# Fitting a minibinder to an acidic face of a MafI immunity protein

A protein surface lined with carboxylates poses a chemical problem: those groups are well solvated in water, and a binder that covers them must make up for the water it displaces. On this target, a MafI family immunity protein from Gammaproteobacteria, glutamates and aspartates lay among hydrophobic and aromatic side chains, so a 70-residue minibinder faced both kinds of chemistry at once.

Target sequence: MSDSIDIKIANKKVSTLLNQCREVLCEDAIGEVVHYIEHSEPEIAFEGLLIELMQVDELPQNVDKISCIELGKHLNLDSESVLDDDFWAKFITFIQKPTGSS

Starting binder: MNVENMSDEEKLKALEELEKKVKKLNKVFQRWFELFKNRVEKYIKEGKELKPKAPRHFNVMIELTEELLQ

The two are predicted to dock like this:
């Protein structure tokens, strides 16, 4: 089970998530996420994307939060992050916020 | 650069040398690079070996950073 990540499916899912988020991200953030998707590094792409969403503190309402959490788990970011050692805790707190309620 | 044979101290030195060049890149990449460098530094200072996933991502981060600097 060590290489259970289906890179093709993960790349497509991260690309879809990025496209849903383009309007709240600056061009540099979009470019960096695209760069890692293009090099077949969906783990870094997903983590970086969510880090940038947390920086702007916005999640577009069309993003399915359950699917987003499932993607992060598929990428094993709940057990081992790439960039931020505290990523999963921050991400779960962020994704579980009520959207549009404040 | 053959990053697979680097000691932990050599890995940190390589990141510190790259950090100087990364300051010329966009702020988003600088933030991601700084997070990664700090994660590696923490593991080295705590006397831990990098987790199995981290050695691959170390190689990827170095190689893609150098590509961006080209």
């Amino acid at each position: 089970m060590s290489d259970s990540i289906d890179i093709k499916i993960a790349n497509k899912k991260v690309s879809t998530l990025l496209n849903q988020c383009r309007e709240v991200l600056c061009e540099d953030a979009i470019g960096e996420v695209v760069h890692y998707i293009e090099h077949s590094e969906p783990e870094i792409a997903f983590e970086g994307l969510l880090i940038e969403l947390m920086q702007v503190d916005e999640l577009p309402q069309n993003v399915d939060k359950i699917s987003c959490i499932e993607l992060g788990k598929h990428l094993n970011l709940d057990s081992e992050s790439v960039l931020d050692d505290d990523f999963w805790a921050k991400f779960i707190t962020f994704i579980q916020k009520p959207t549009g309620s404040s | 650069m053959n990053v697979e044979n680097m000691s932990d101290e050599e890995k940190l030195k390589a990141l510190e040398e790259l950090e100087k060049k990364v300051k010329k890149l966009n702020k988003v990449f600088q933030r991601w690079f700084e997070l990664f460098k700090n994660r590696v530094e923490k593991y080295i200072k705590e006397g831990k070996e990098l987790k199995p996933k981290a050695p691959r991502h170390f190689n990827v981060m170095i190689e893609l950073t150098e590509e961006l600097l080209q």

All structures and binding changes described here came from computation, not experiment. Each variant made one or two swaps in the template, meaning the best binder up to that point, and was compared with it.

## R39K

R39, in the binder's second helix, formed a salt bridge with target D85 and a hydrogen bond to the backbone of target S81. Swapping it for lysine increased predicted affinity, and the variant became the template. K39 lacked the salt bridge but still lay against D85 and bonded to both backbone and side chain of S81, while binder K51 reached the backbone of target S79. Lysine may have fitted this loop's polar groups better.

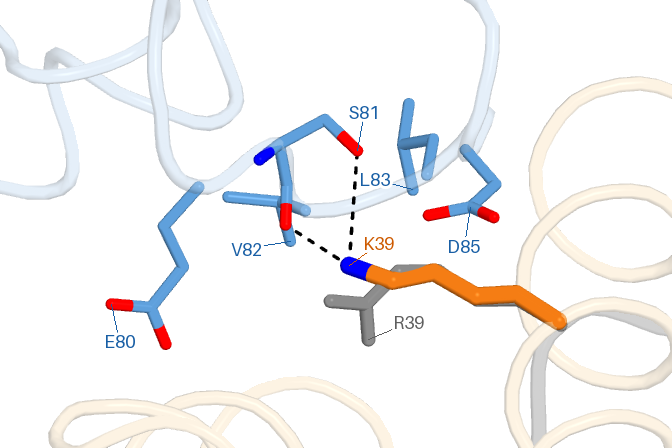
R39K beside target S81 and D85, with the old side chain gray, the new one orange and target residues blue. Here and below, any dashes link polar atoms that lie close in one sampled model; the text goes by what most predictions agree on, which may be fewer bonds.

## L68I

Near the end of the binder's third helix, L68 rested against target H35. With isoleucine there, predicted affinity decreased, and the swap was dropped. I68 still touched H35, so the contacts did not explain the loss.

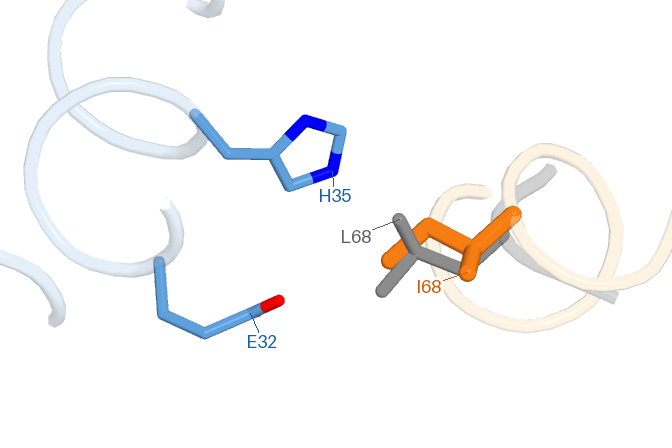
L68I with target E32 and H35.

## R56K

Binder R56, in the third helix, formed salt bridges with target E41 and E43. Lysine lowered predicted affinity and was not kept. K56 held only E41, perhaps because its compact ammonium group spanned the glutamates less readily than a broad guanidinium.

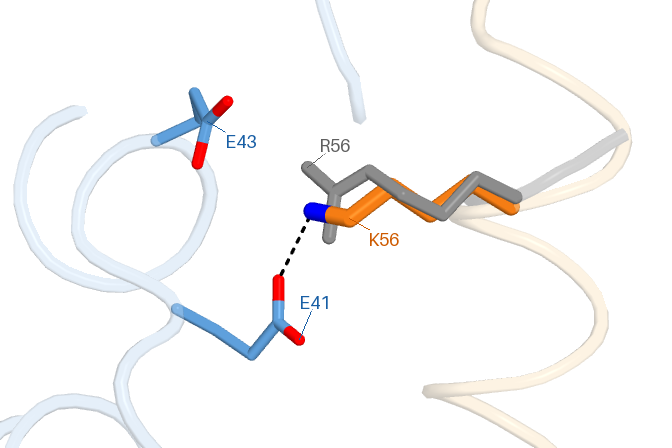
R56K with target E41 and E43.

## P55L and R56K

This variant combined the swap of binder R56, the partner of target E41 and E43, with one at neighboring P55, which had no lasting target contact. Predicted affinity increased, and both swaps entered the template.

L55 also stayed clear of the target, and K56 again paired only with E41. Elsewhere, binder K39 traded its bond to the target S81 side chain for one to the V82 backbone, and binder K51 released target S79. Since R56K alone had been unfavorable, the comparison pointed to P55L. Removing proline may have let the start of the helix settle differently.

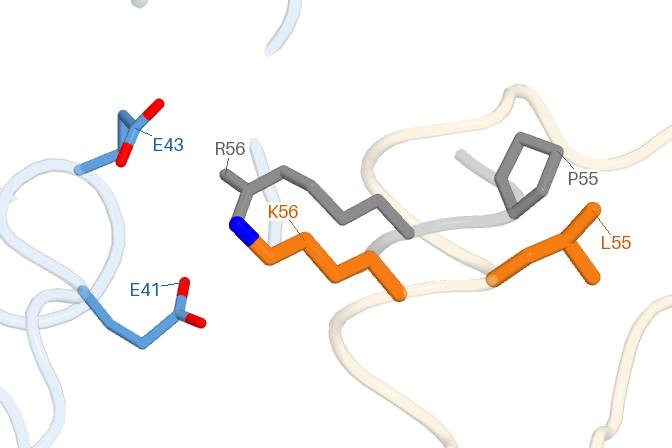
P55L and R56K with target E41 and E43.

## K53R

Binder K53, early in the third helix, hydrogen-bonded to the backbones of target L75 and E80 and lay against E80 and V82. Arginine left predicted affinity about the same, so lysine stayed. R53 preserved those contacts and added a salt bridge to target E43, whose benefit may have been offset by the cost of desolvating the charges.

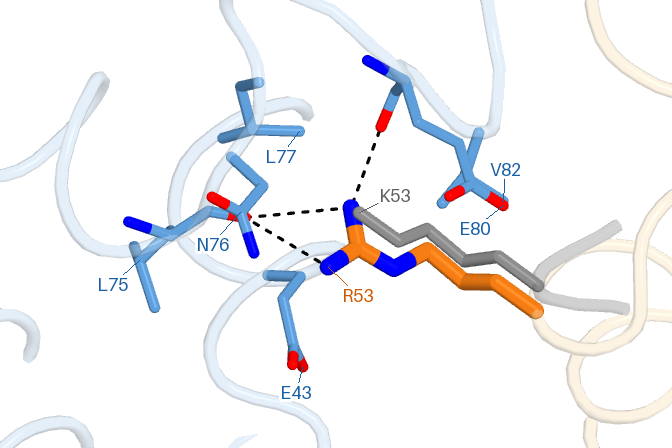
R53 replacing K53 among target E43, L75, E80 and V82.

## A54E

The next binder residue, A54, only grazed target E80. Predicted affinity held steady with glutamate, and the template was unchanged. E54 brought a like charge near target D85, but may have remained wet enough for water to screen the repulsion.

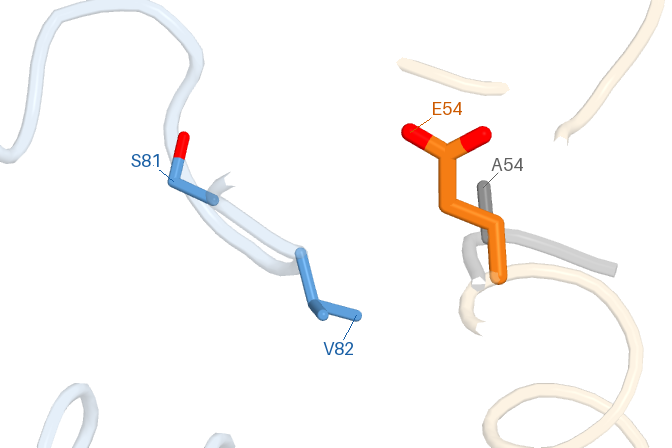
A54E with target S81 and V82.

## E67S and L68T

At the far end of the third helix, binder E67 hydrogen-bonded to target H35 and H39, while L68 leaned on H35. Swapping both made little difference to predicted affinity, and neither swap was retained. S67 had no persistent contact and T68 scarcely reached H35, suggesting that this edge of the interface contributed little.

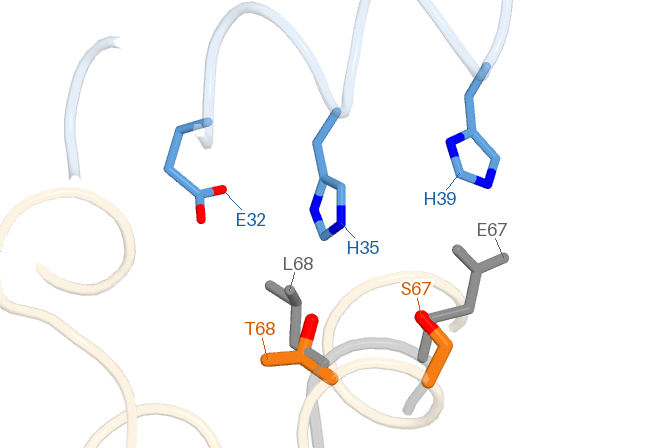
E67S and L68T with target E32, H35 and H39.

## R31N

From the second helix, binder R31 made a salt bridge with target E52 and touched Q55. The asparagine variant had essentially unchanged predicted affinity and was set aside. N31 no longer engaged the target. The lost ion pair had probably been worth little more than the hydration it replaced.

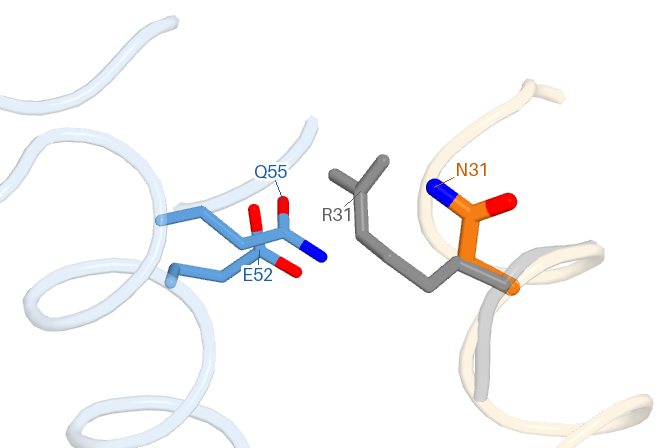
R31N with target E52 and Q55.

## F36D

Binder F36, also in the second helix, only brushed target V82 and L83. Aspartate caused a large decrease in predicted affinity and was rejected. The complex could not be modelled reliably, so no new contacts could be assigned. Phenylalanine may have supported the binder's own fold, and a carboxylate would probably be costly beside these hydrophobic residues.

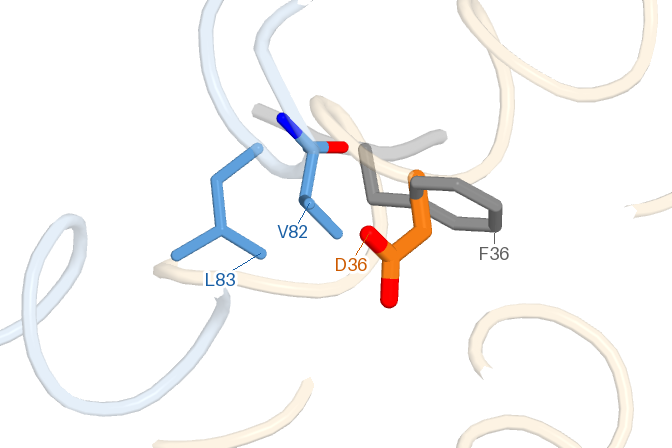
F36D with target V82 and L83.

## L35E and Y43F

In the binder's second helix, L35 nestled against target I51 and L83, and Y43 lay against target D85 and hydrogen-bonded to it. Predicted affinity decreased sharply when both were swapped, leaving the template as it was.

E35 lost I51 and placed its charge near target D84, while F43 touched D85 without a hydrogen bond. Repulsion, poorer hydrophobic packing and the missing hydroxyl were all plausible causes, which this variant could not separate.

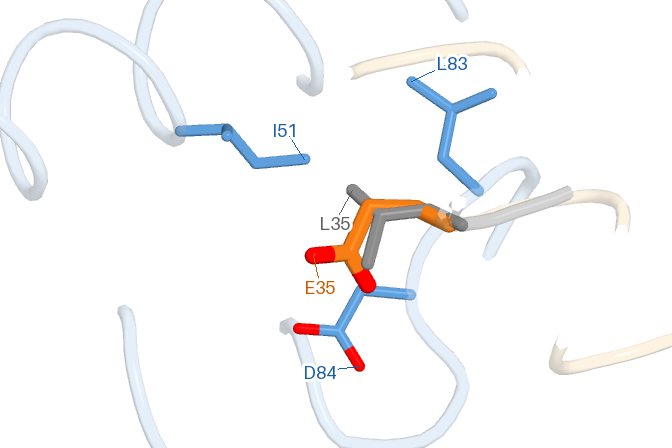
L35E with target I51, L83 and D84.

## R31Y

Binder R31, which paired with target E52 and touched Q55, was next swapped for tyrosine. No appreciable change in predicted affinity followed, and arginine remained. Y31 kept the Q55 contact without the salt bridge. As with asparagine, the result suggested that charge was dispensable here.

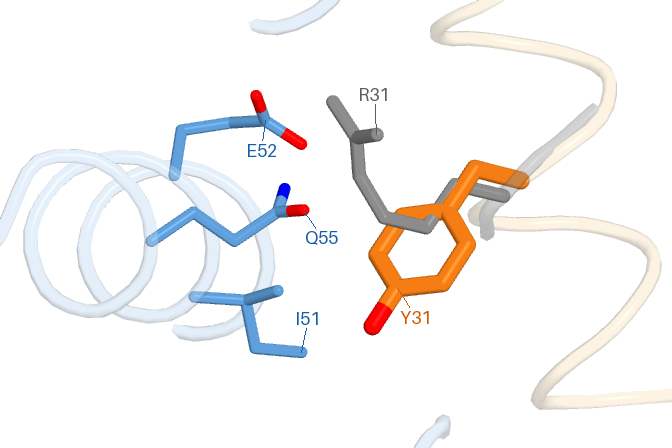
R31Y with target I51, E52 and Q55.

## P52A and K53R

At the start of the binder's third helix, P52 made glancing contact with target E80, and K53 bonded to the backbones of target L75 and E80. The double swap left predicted affinity roughly level and was not adopted. A52 had no stable contact, while R53 kept those hydrogen bonds and also touched target E43. Either basic side chain seemed able to serve this loop.

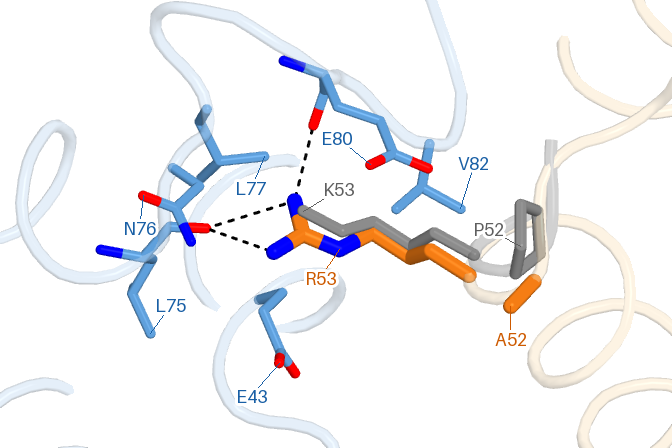
P52A and K53R with target E43, L75, E80 and V82.

## L64I

Binder L64, in the third helix, sat against target H35, Y36 and H39. Isoleucine gave much the same predicted affinity, so leucine stayed. I64 met the same rings, which apparently accommodated either branching pattern.

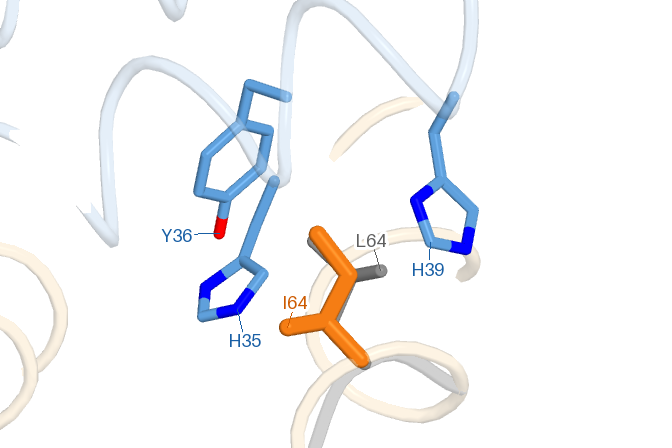
L64I with target H35, Y36 and H39.

## F29R

Near the start of the second helix, binder F29 laid its ring against target E32. Arginine brought a large increase in predicted affinity, and this variant became the template.

R29 formed a salt bridge with E32, hydrogen-bonded to target H35 and Y36, and lay against E32 and Y36. Farther away, binder K56 gained a salt bridge with target E43, and binder W32 reached target I44. The likely reason was that arginine kept the packing while supplying charge and hydrogen bond donors to polar groups that phenylalanine could not satisfy.

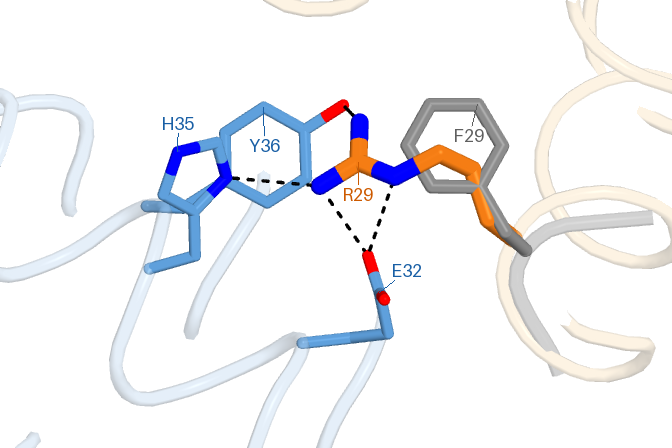
F29R with target E32, H35 and Y36.

## A54Y and K56H

In this template, the backbone of binder A54 hydrogen-bonded to target E80, and binder K56 bridged target E41 and E43. With both swapped, predicted affinity decreased, and the pair was discarded. Y54 touched target V82 and bonded to its backbone, while H56 made only a hydrogen bond to E41. Losing the charge may have outweighed the new packing, though neither swap was tested alone.

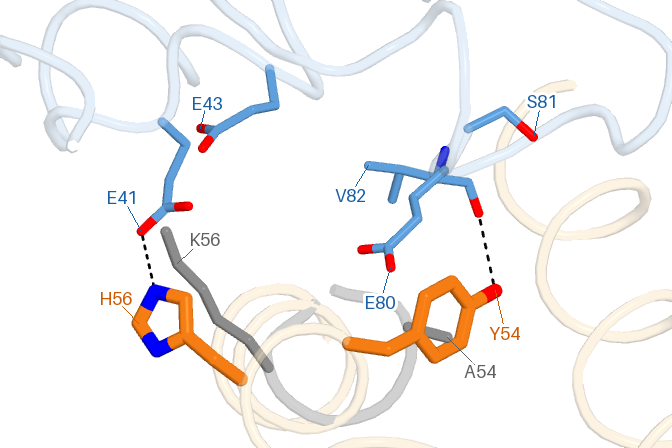
A54Y and K56H with target E41, E43, E80 and V82.

## Y43F

Here the hydroxyl of binder Y43, which bonded to target D85, was removed without any other swap. Predicted affinity decreased, so tyrosine was retained. F43 hardly met D85, and binder K39 lost the salt bridge it had by then formed with that aspartate. The hydroxyl probably helped organize this polar cluster. The steeper drop with L35E and Y43F together suggested that L35E had also been harmful, although the templates differed.

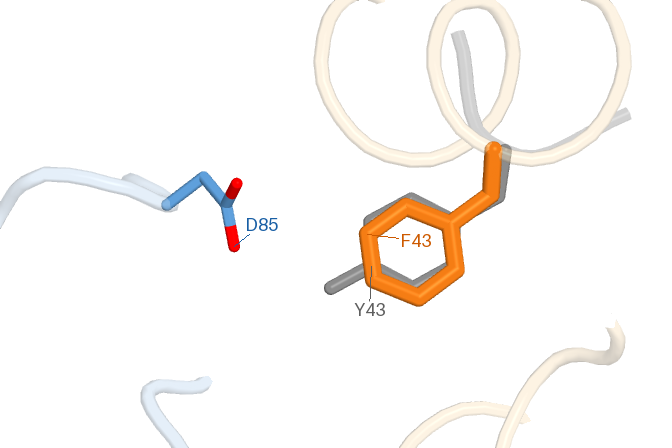
Y43F with target D85.

## R29Y

Binder R29 was paired with target E32 and hydrogen-bonded to target H35 and Y36. Tyrosine decreased predicted affinity and was not carried forward. Y29 still lay against E32 and Y36 but made neither the salt bridge nor the hydrogen bonds. Together with phenylalanine, it suggested that packing alone could not replace arginine's polar interactions.

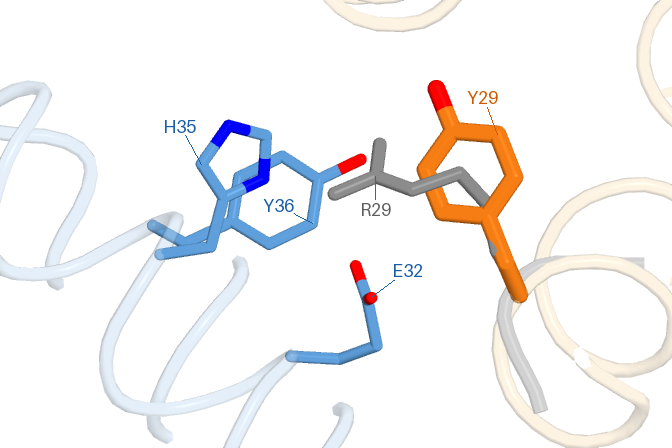
R29Y with target E32, H35 and Y36.

## L68S

Binder L68, resting on target H35, was shortened to serine. Predicted affinity stayed about where it was, as did the template. S68 only skimmed H35, again suggesting that this contact mattered little and leaving the earlier loss with isoleucine unexplained.

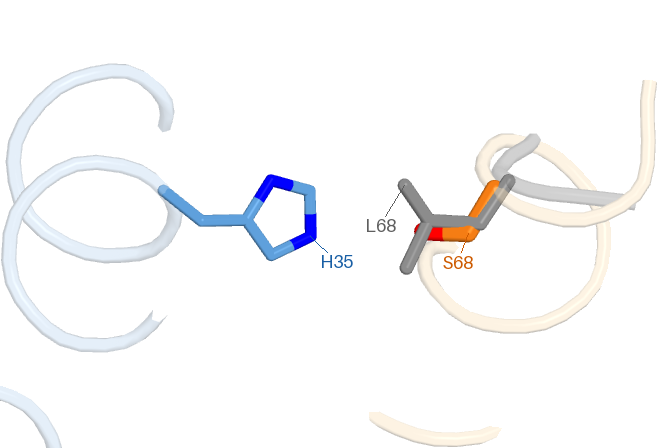
L68S with target H35.

## What the target asked of a binder

The best design carried F29R, R39K, P55L and R56K. Its interface was modelled with confidence, and its predicted affinity was far higher than that of the starting binder.

Final binder: MNVENMSDEEKLKALEELEKKVKKLNKVRQRWFELFKNKVEKYIKEGKELKPKALKHFNVMIELTEELLQ

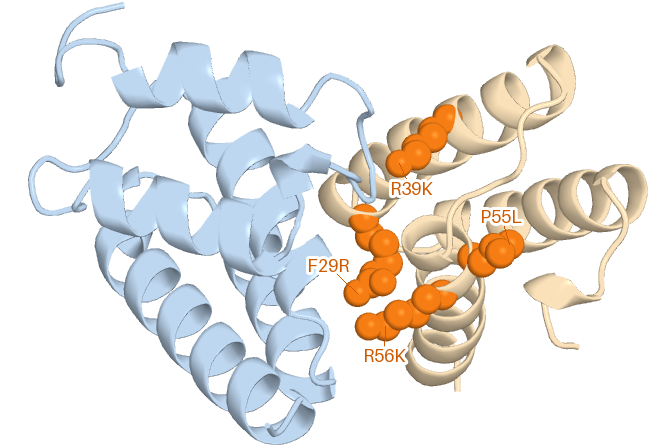
The final complex, with the target pale blue, the binder pale orange and side chains that differ from the start as orange spheres.

The predictions favored basic side chains that could also hydrogen-bond to their surroundings. The clearest case was arginine at binder position 29, facing target E32, H35 and Y36. Lysine at 39 and tyrosine at 43 suited the target loop from S81 to D85. Position 53 accepted lysine or arginine, and position 56 appeared to want a positive charge toward target E41 and E43, with lysine succeeding alongside leucine at 55.

Between these polar sites, the models placed binder W32 across target V33, Y36, I44 and L83, though it was never varied, and L35 against target I51 and L83. The predictions favored keeping binder positions 35 and 36 hydrophobic. Positions 31, 64, 67 and 68 were more tolerant, apart from isoleucine at 68.

The changes to avoid, by these predictions, were aspartate at 36, probably glutamate at 35, loss of the hydroxyl at 43, and phenylalanine or tyrosine in place of arginine at 29.